# Fitting a minibinder to a corrinoid adenosyltransferase

We start with a helical minibinder of 78 residues, which lays its first two helices against a largely helical face of a corrinoid adenosyltransferase from Candidatus Gottesmanbacteria. Every structure and outcome here is a model prediction, and experiments might show something different.

The target: MKKAVKNATAVAIPNVDNMPSKVKVYTRTGDAGKTSLYGGKRVPKSYLRVEVYGTIDELNSVIGILLSDMGKEDNLANFFKEVQSDLFSIGANLAGDKTDLNLLTGRTAEMEKLIDVMDKELPELKNFILPGGTHLASLAHLARSVCRRAERKVVSLTKTDSRLFAYLNRLSDLLFITARYLNWKNGLKDTLWLKKK

The starting design: DNEPITEEEFEEFLEMYDYMSDYLRSEMYAQGISRKSPSKLAKIYREFLSLLYSFLDNGYTKRDFRKLKRFYEKNFVN

Predicted structure:
């Protein structure tokens, strides 16, 4: 019976046994002198990579929730399934795998095209909006905010690939317009933020 | 000049990045300005990204940091 409970870890790493050489980098060496500031606290540099990896995993989980409520043959849902595969590859790369990130450039261009298509269908936006609306739109906004946190953490690594940054930067744009699109398709207007007088 | 930035410069970079990234993207969305637009705001955003990509790819060098800081001062400090 406890075996079923452990299977809830289908999160992140589907086969832990296939990572026997993955040593906890942040705990193995006499790295006391290898620290950096993070939010005003000194931490080992390996911790920063773990935080980025964890945020990418969190983003992937939120996208999984979004997908669970979308139609099976929805073209947008099919695209986000590809995003989940991309995010897994990014996580593997951050964990030290030599996973090739060349595919991210093409995917980023695909996101730009999707954004442009959806933007043409939406009414012009002249104000800031509050996140929310339908259940799906709210999940897309949540994914957007997690994606922006991942983007910020990526620039904090002091050694990063601009293709990874560009991918996350554009994914947050895609999630923003997806949230608007999901509201629009359901007859909901975006909730405007109007400065209180 | 090709040396990596200091921890103090890194903290400064993060503050500039947060402000520029949030401000530029939010304003473009609120004004309905696409990334490809010929508008001044969109041109500023594209220049920001170009400088940022160089900074990331070159290894957070003092030379690229100075370019980012000059760009920030030109566009966001009166």
């Amino acid at each position: 019976m406890k075996k079923a409970v452990k299977n809830a870890t289908a999160v992140a790493i589907p086969n832990v046994d296939n990572m026997p050489s993955k040593v906890k980098v942040y705990t193995r060496t006499g790295d006391a002198g290898k620290t950096s500031l993070y939010g005003g606290k000194r931490v080992p540099k390996s911790y920063l990579r773990v935080e980025v990896y964890g945020t990418i995993d969190e983003l992937n989980s939120v996208i999984g929730i979004l997908l669970s409520d979308m139609g099976k043959e929805d073209n947008l849902a099919n695209f986000f399934k590809e995003v989940q595969s991309d995010l897994f590859s990014i996580g593997a790369n951050l964990a030290g795998d030599k996973t090739d990130l060349n595919l991210l450039t093409g995917r980023t261009a695909e996101m730009e095209k999707l954004i442009d298509v959806m933007d043409k269908e939406l009414p012009e936006l002249k104000n800031f909006i509050l996140p929310g609306g339908t259940h799906l739109a709210s999940l897309a906004h949540l994914a957007r905010s997690v994606c922006r946190r991942a983007e910020r953490k990526v620039v904090s690594l002091t050694k990063t690939d601009s293709r990874l940054f560009a991918y996350l930067n554009r994914l947050s744009d895609l999630l923003f317009i997806t949230a608007r699109y999901l509201n629009w398709k359901n007859g909901l207007k975006d909730t405007l933020w109007l400065k209180k007088k | 000049d090709n040396e990596p930035i200091t921890e103090e410069e890194f903290e400064e970079f993060l503050e500039m990045y947060d402000y520029m990234s949030d401000y530029l993207r939010s304003e473009m969305y609120a004004q309905g300005i696409s990334r490809k637009s010929p508008s001044k705001l969109a041109k500023i955003y594209r220049e920001f990204l170009s400088l940022l990509y160089s900074f990331l790819d070159n290894g957070y060098t003092k030379r690229d940091f100075r370019k980012l800081k000059r760009f920030y001062e030109k566009n966001f400090v009166n």

Residues numbered above 100 belong to the target, and the others to the binder unless I say otherwise. Along the binder's first helix, Asp18 and Asp22 pair with the target's Arg152 and Arg148, while Arg25 bridges Glu151 and Asp173. From the second helix, Leu49, Leu52, Tyr53 and Leu56 gather around the target's Phe165. Each step mutates the best design so far, the incumbent, and is judged against it.

## 1. Asp18→Gly and Tyr53→Arg

With Asp18→Gly and Tyr53→Arg, predicted binding comes out weaker than for the starting design. Glycine gives up the salt bridge to Arg152. Tyr53 lies against Ser162, Phe165 and Ala166, and arginine trades that packing for a positive charge near Arg170. Either change could be costly, and we keep neither.

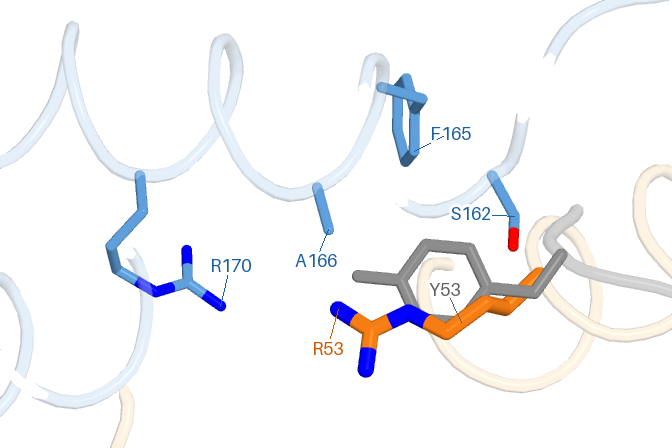
Tyr53→Arg, with the old side chain gray, the new one orange, and target Ser162, Phe165, Ala166 and Arg170 blue. These views use one predicted model apiece and draw its polar contacts as dashes; only those that persist from model to model count as bonds in the text.

## 2. Arg25→Ser and Lys36→Asn

On this prediction, Arg25→Ser with Lys36→Asn would make binding weaker. Serine only grazes Arg148, losing arginine's bridges to Glu151 and Asp173 and its hydrogen bond to Ser172. In the loop, Asn36 drops the bridge to Asp116. Leaving these acids without their partners probably explains the decline.

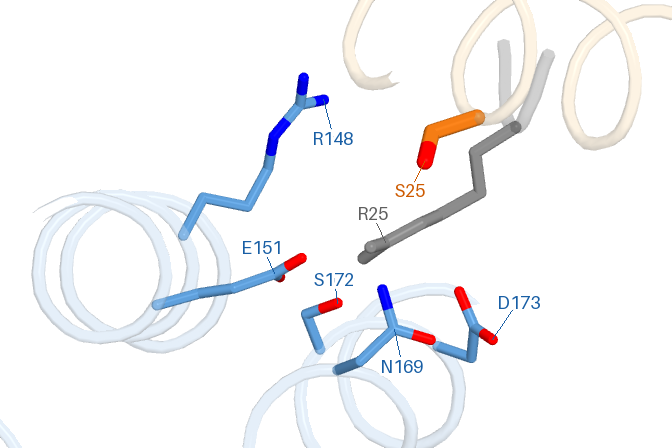
Arg25→Ser among target Arg148, Glu151, Asn169, Ser172 and Asp173.

## 3. Glu7→Leu and Arg25→Asn

For Glu7→Leu with Arg25→Asn, the model expects binding to fall sharply. It cannot place this binder reliably, so we reason from the old contacts. Glu7, early in the first helix, pairs with the target's Arg42, and Arg25 with Glu151 and Asp173. Neutral replacements cannot make those salt bridges.

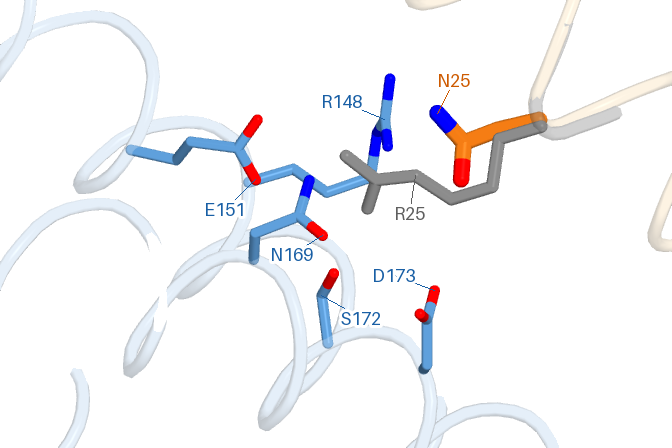
Arg25→Asn, laid onto the earlier design's pose, with target Arg148, Glu151, Ser172 and Asp173.

## 4. Phe13→Leu and Leu14→Ala

With Phe13→Leu and Leu14→Ala, the modelled interaction loses much of its strength against the incumbent. In the first helix, Phe13 rests on Val155, and Leu14 brushes Val155 and Ser156. The variant's placement is uncertain, but smaller side chains may leave this patch poorly covered or loosen the binder itself.

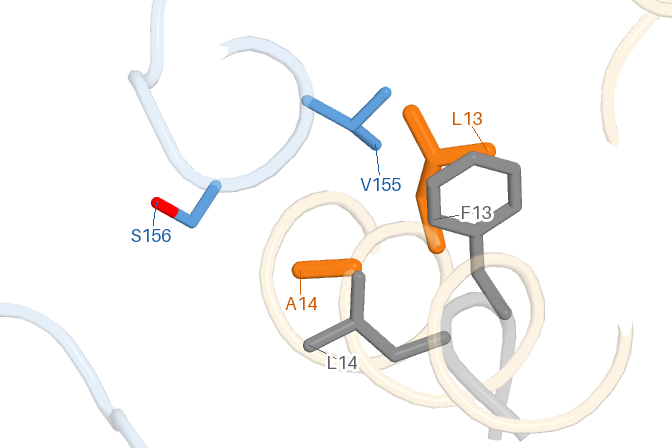
Phe13→Leu and Leu14→Ala with target Val155 and Ser156.

## 5. Glu12→Tyr

Variant Glu12→Tyr behaves in the model as an improved binder and becomes the incumbent. Neither side chain at this first-helix position holds a lasting contact with the target, so the contacts leave the gain unexplained.

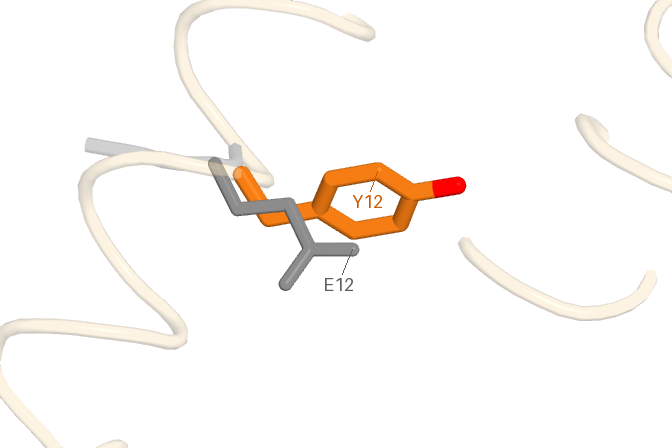
Glu12→Tyr, with no target residue close enough to draw.

## 6. Glu8→Asp and Ile33→Phe

With Glu8→Asp and Ile33→Phe, computed binding comes out weaker than for the new incumbent. Position 8, in the first helix, has no regular target partner either way. In the loop, Phe33 reaches Ile115, which isoleucine does not. An added hydrophobic contact evidently need not make a better design.

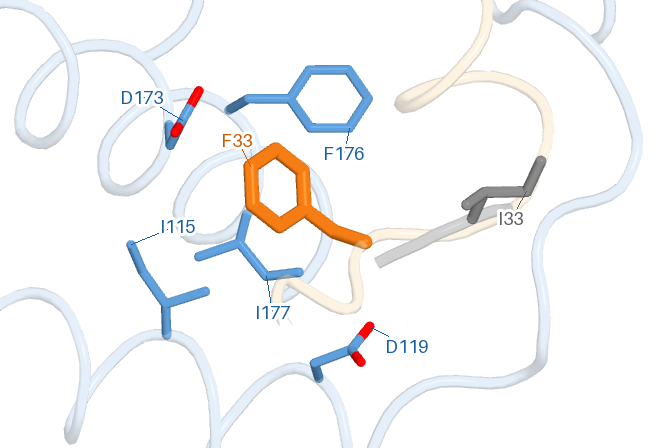
Ile33→Phe, with the old binder laid onto the new pose, near target Ile115, Asp173, Phe176 and Ile177.

## 7. Arg35→Tyr

On this prediction, Arg35→Tyr would weaken binding. This loop arginine forms a salt bridge with Glu112, despite lying near the positive Arg170. Tyrosine touches both and adds Ile115, but loses the bridge, and Tyr53 and Asp57 shed contacts with Ser162. Charge pairing seems worth more here than extra packing.

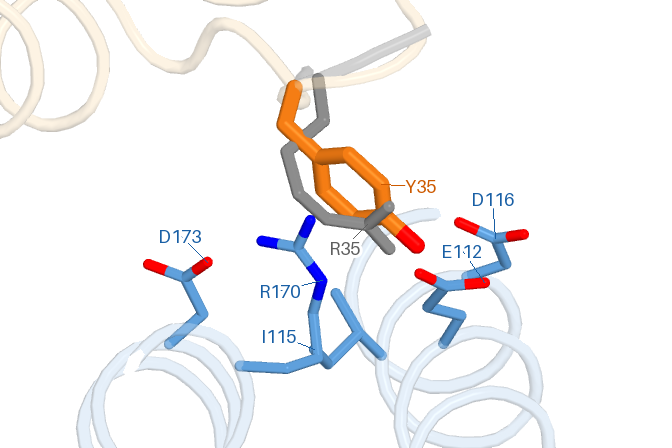
Arg35→Tyr beside target Glu112, Ile115, Asp116 and Arg170.

## 8. Leu49→Thr and Tyr60→Leu

For Leu49→Thr with Tyr60→Leu, the model expects binding to fall steeply, and finds no dependable arrangement. In the incumbent, Leu49 presses on Phe165, while the loop's Tyr60 lies along Thr158 and Thr160 and hydrogen-bonds to the backbone of Val155. Threonine offers less nonpolar surface, and leucine has no hydroxyl. Both losses could matter.

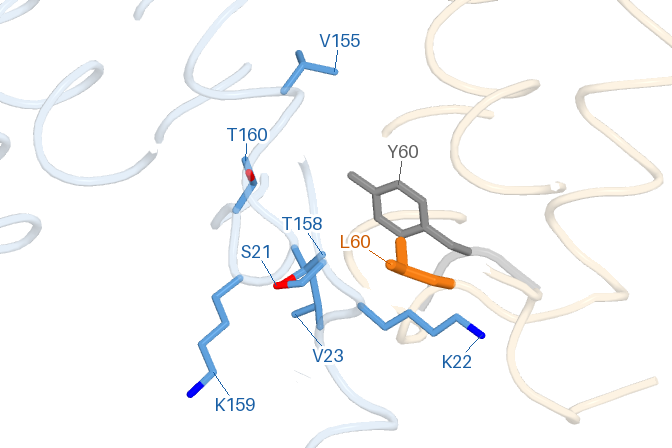
Tyr60→Leu with target residues including Val155, Thr158, Lys159 and Thr160.

## 9. Ala30→Ile and Gln31→Arg

The predicted interaction of the Ala30→Ile, Gln31→Arg variant loses a great deal of strength. At the end of the first helix, isoleucine still touches Asn127 and Phe128, but alanine's backbone hydrogen bond with Asn127 disappears. Position 31 merely skims Glu124 and Leu125 in either form. Perhaps the added bulk holds the backbones apart.

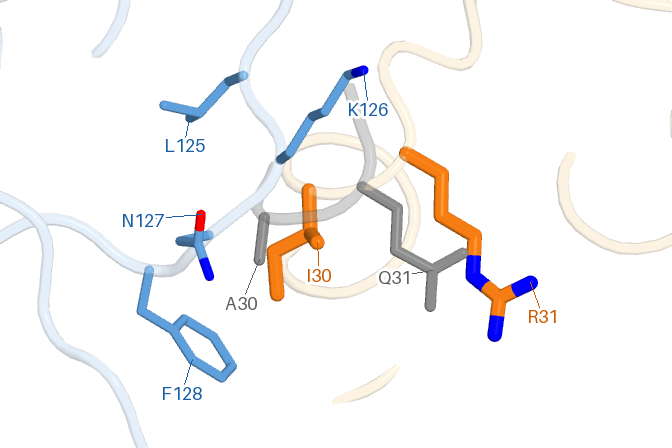
Ala30→Ile and Gln31→Arg beside target Leu125, Lys126, Asn127 and Phe128.

## 10. Asn75→His

Variant Asn75→His is predicted to behave as a compromised binder. This position sits in the third helix, and neither residue engages the target consistently, so the contacts offer no explanation.

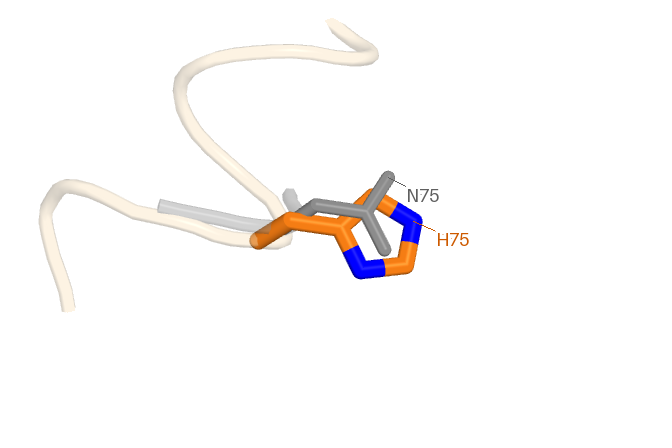
Asn75→His, with no target residue within drawing range.

## 11. Ala30→Gln and Leu56→Ala

With Ala30→Gln and Leu56→Ala, modelled binding comes out far weaker than for the incumbent. Gln30 keeps Phe128 but loses Asn127, backbone bond included, and Ala56 keeps Ser162 and Phe165 but loses Thr160. Tyr17 also leaves Arg152 and Phe165, and Gly32 loses its backbone bond with Leu125, although Leu14 and Tyr60 gain contacts. Bulk at position 30 is again a suspect, but so is the missing leucine.

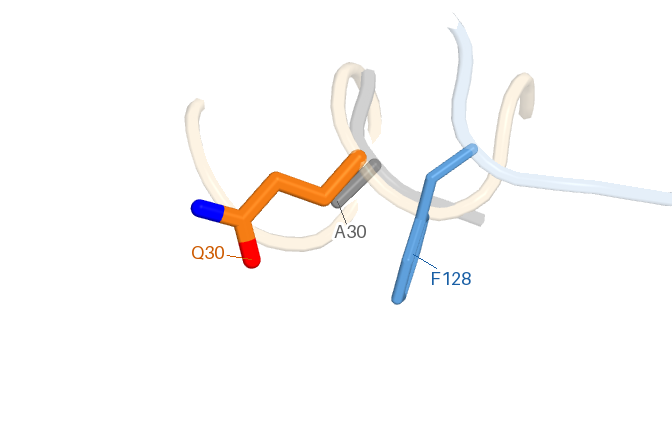
Ala30→Gln beside target Phe128, with the old binder laid onto the new pose.

## 12. Ile33→Phe

On this prediction, Ile33→Phe alone would make binding weaker. Like the isoleucine, the ring finds no stable partner on the target, although Glu27 now settles against Phe128. The contacts show no clear cause. Our incumbent still carries only Glu12→Tyr.

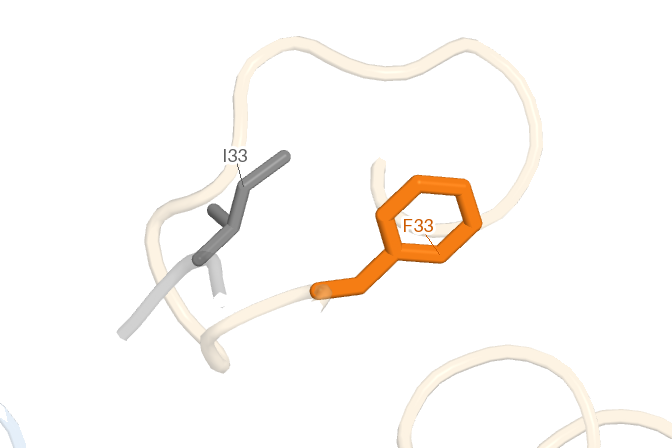
Ile33→Phe, with no target residue near enough to show.

## 13. Asp18→Ala and Tyr29→Arg

For Asp18→Ala with Tyr29→Arg, the model expects a large fall in binding. Alanine abandons the bridge to Arg152. Further along the helix, Arg29 stays against Phe176 and replaces tyrosine's hydrogen bond to Asp173 with a salt bridge, but approaches the positive Arg144. The binder shifts, and Glu7 parts from the target's Arg42. The new bridge apparently cannot pay for all this.

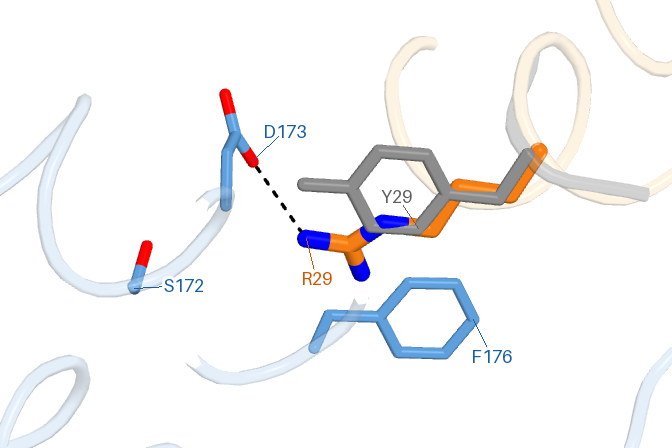
Tyr29→Arg near target Ser172, Asp173 and Phe176, with the old binder laid onto the new pose.

## 14. Glu27→Arg and Ile33→Phe

With Glu27→Arg and Ile33→Phe, the computed interaction gains strength over the incumbent, and both mutations carry forward. Arg27, in the first helix, leans on Phe128, which the incumbent's glutamate only grazes. Phe33 now nestles among Ile115, Asp173, Phe176 and Ile177. Meanwhile, the loop gives up the contacts of Gly32 with Leu125, Arg35 with Arg170, and Lys36 with Asp116.

Compare step 12, where the same phenylalanine alone does harm. Arg27 may help the ring find its seat, though we have not seen Arg27 by itself.

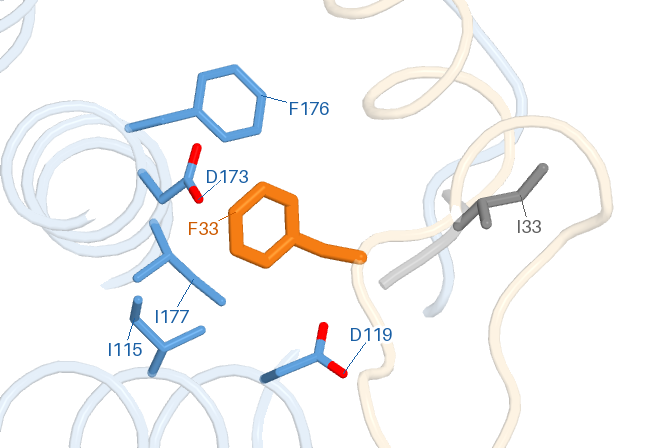
Ile33→Phe among target Ile115, Asp173, Phe176 and Ile177, with the old binder laid onto the new pose.

## 15. Glu8→Asp

Variant Glu8→Asp behaves in the model as a severely compromised binder, so Glu8 stays. Neither acid holds on to the target, and Tyr60 even gains a hydrogen bond to Thr160. The contacts do not explain the drop; aspartate's lower helix propensity is one possibility.

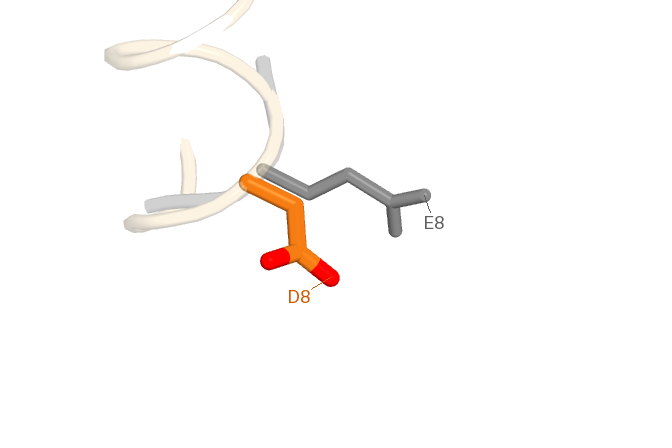
Glu8→Asp, with no target residue close enough to appear.

## 16. Ser21→Asp and Asn75→His

With Ser21→Asp and Asn75→His, predicted binding comes out stronger than for the incumbent, and we keep both. In the first helix, Asp21 retains the backbone hydrogen bond to Arg148 and adds a salt bridge to it, despite the nearby negative Glu151. His75 has no target partner and hurts an earlier incumbent in step 10. The bridge is therefore a plausible cause, though Asp21 is not tested alone.

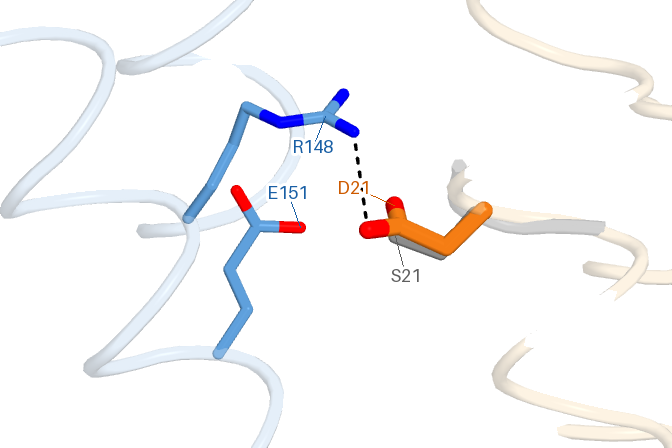
Ser21→Asp beside target Arg148 and Glu151.

## What this target wants

That last incumbent is our best design, carrying Glu12→Tyr, Ser21→Asp, Glu27→Arg, Ile33→Phe and Asn75→His. It is predicted to bind far better than the start, with a confidently modelled interface.

The final design: DNEPITEEEFEYFLEMYDYMDDYLRSRMYAQGFSRKSPSKLAKIYREFLSLLYSFLDNGYTKRDFRKLKRFYEKHFVN

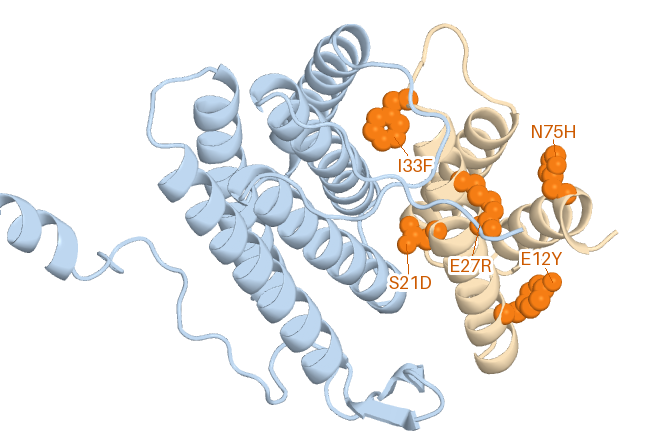
The final complex, with the target pale blue, the binder pale orange, and side chains that differ from the start as orange spheres.

The predictions favor matched charges: acids at binder positions 7, 18, 21 and 22 facing the target's Arg42, Arg152 and Arg148, with Arg25 reaching Glu151 and Asp173, and Arg35 reaching Glu112 and Asp116.

Around those charges, they favor aromatic and nonpolar packing. Phe13 and Tyr17 cover Val155, while Leu49, Leu52, Tyr53 and Leu56 surround Phe165. Tyrosines at 29 and 60 supply both packing and hydrogen bonds, and Phe33 fits the patch by Ile115 and Phe176 when Arg27 accompanies it.

Much of this evidence comes from paired mutations, so individual contributions remain uncertain, and positions without target contacts matter too, with glutamate favored at 8 and tyrosine at 12. Within those limits, the predictions favor keeping position 30 small, and argue against neutralizing the charged anchors, shrinking the hydrophobic side chains, or placing arginine at 29 or 53, where it meets an arginine of the target.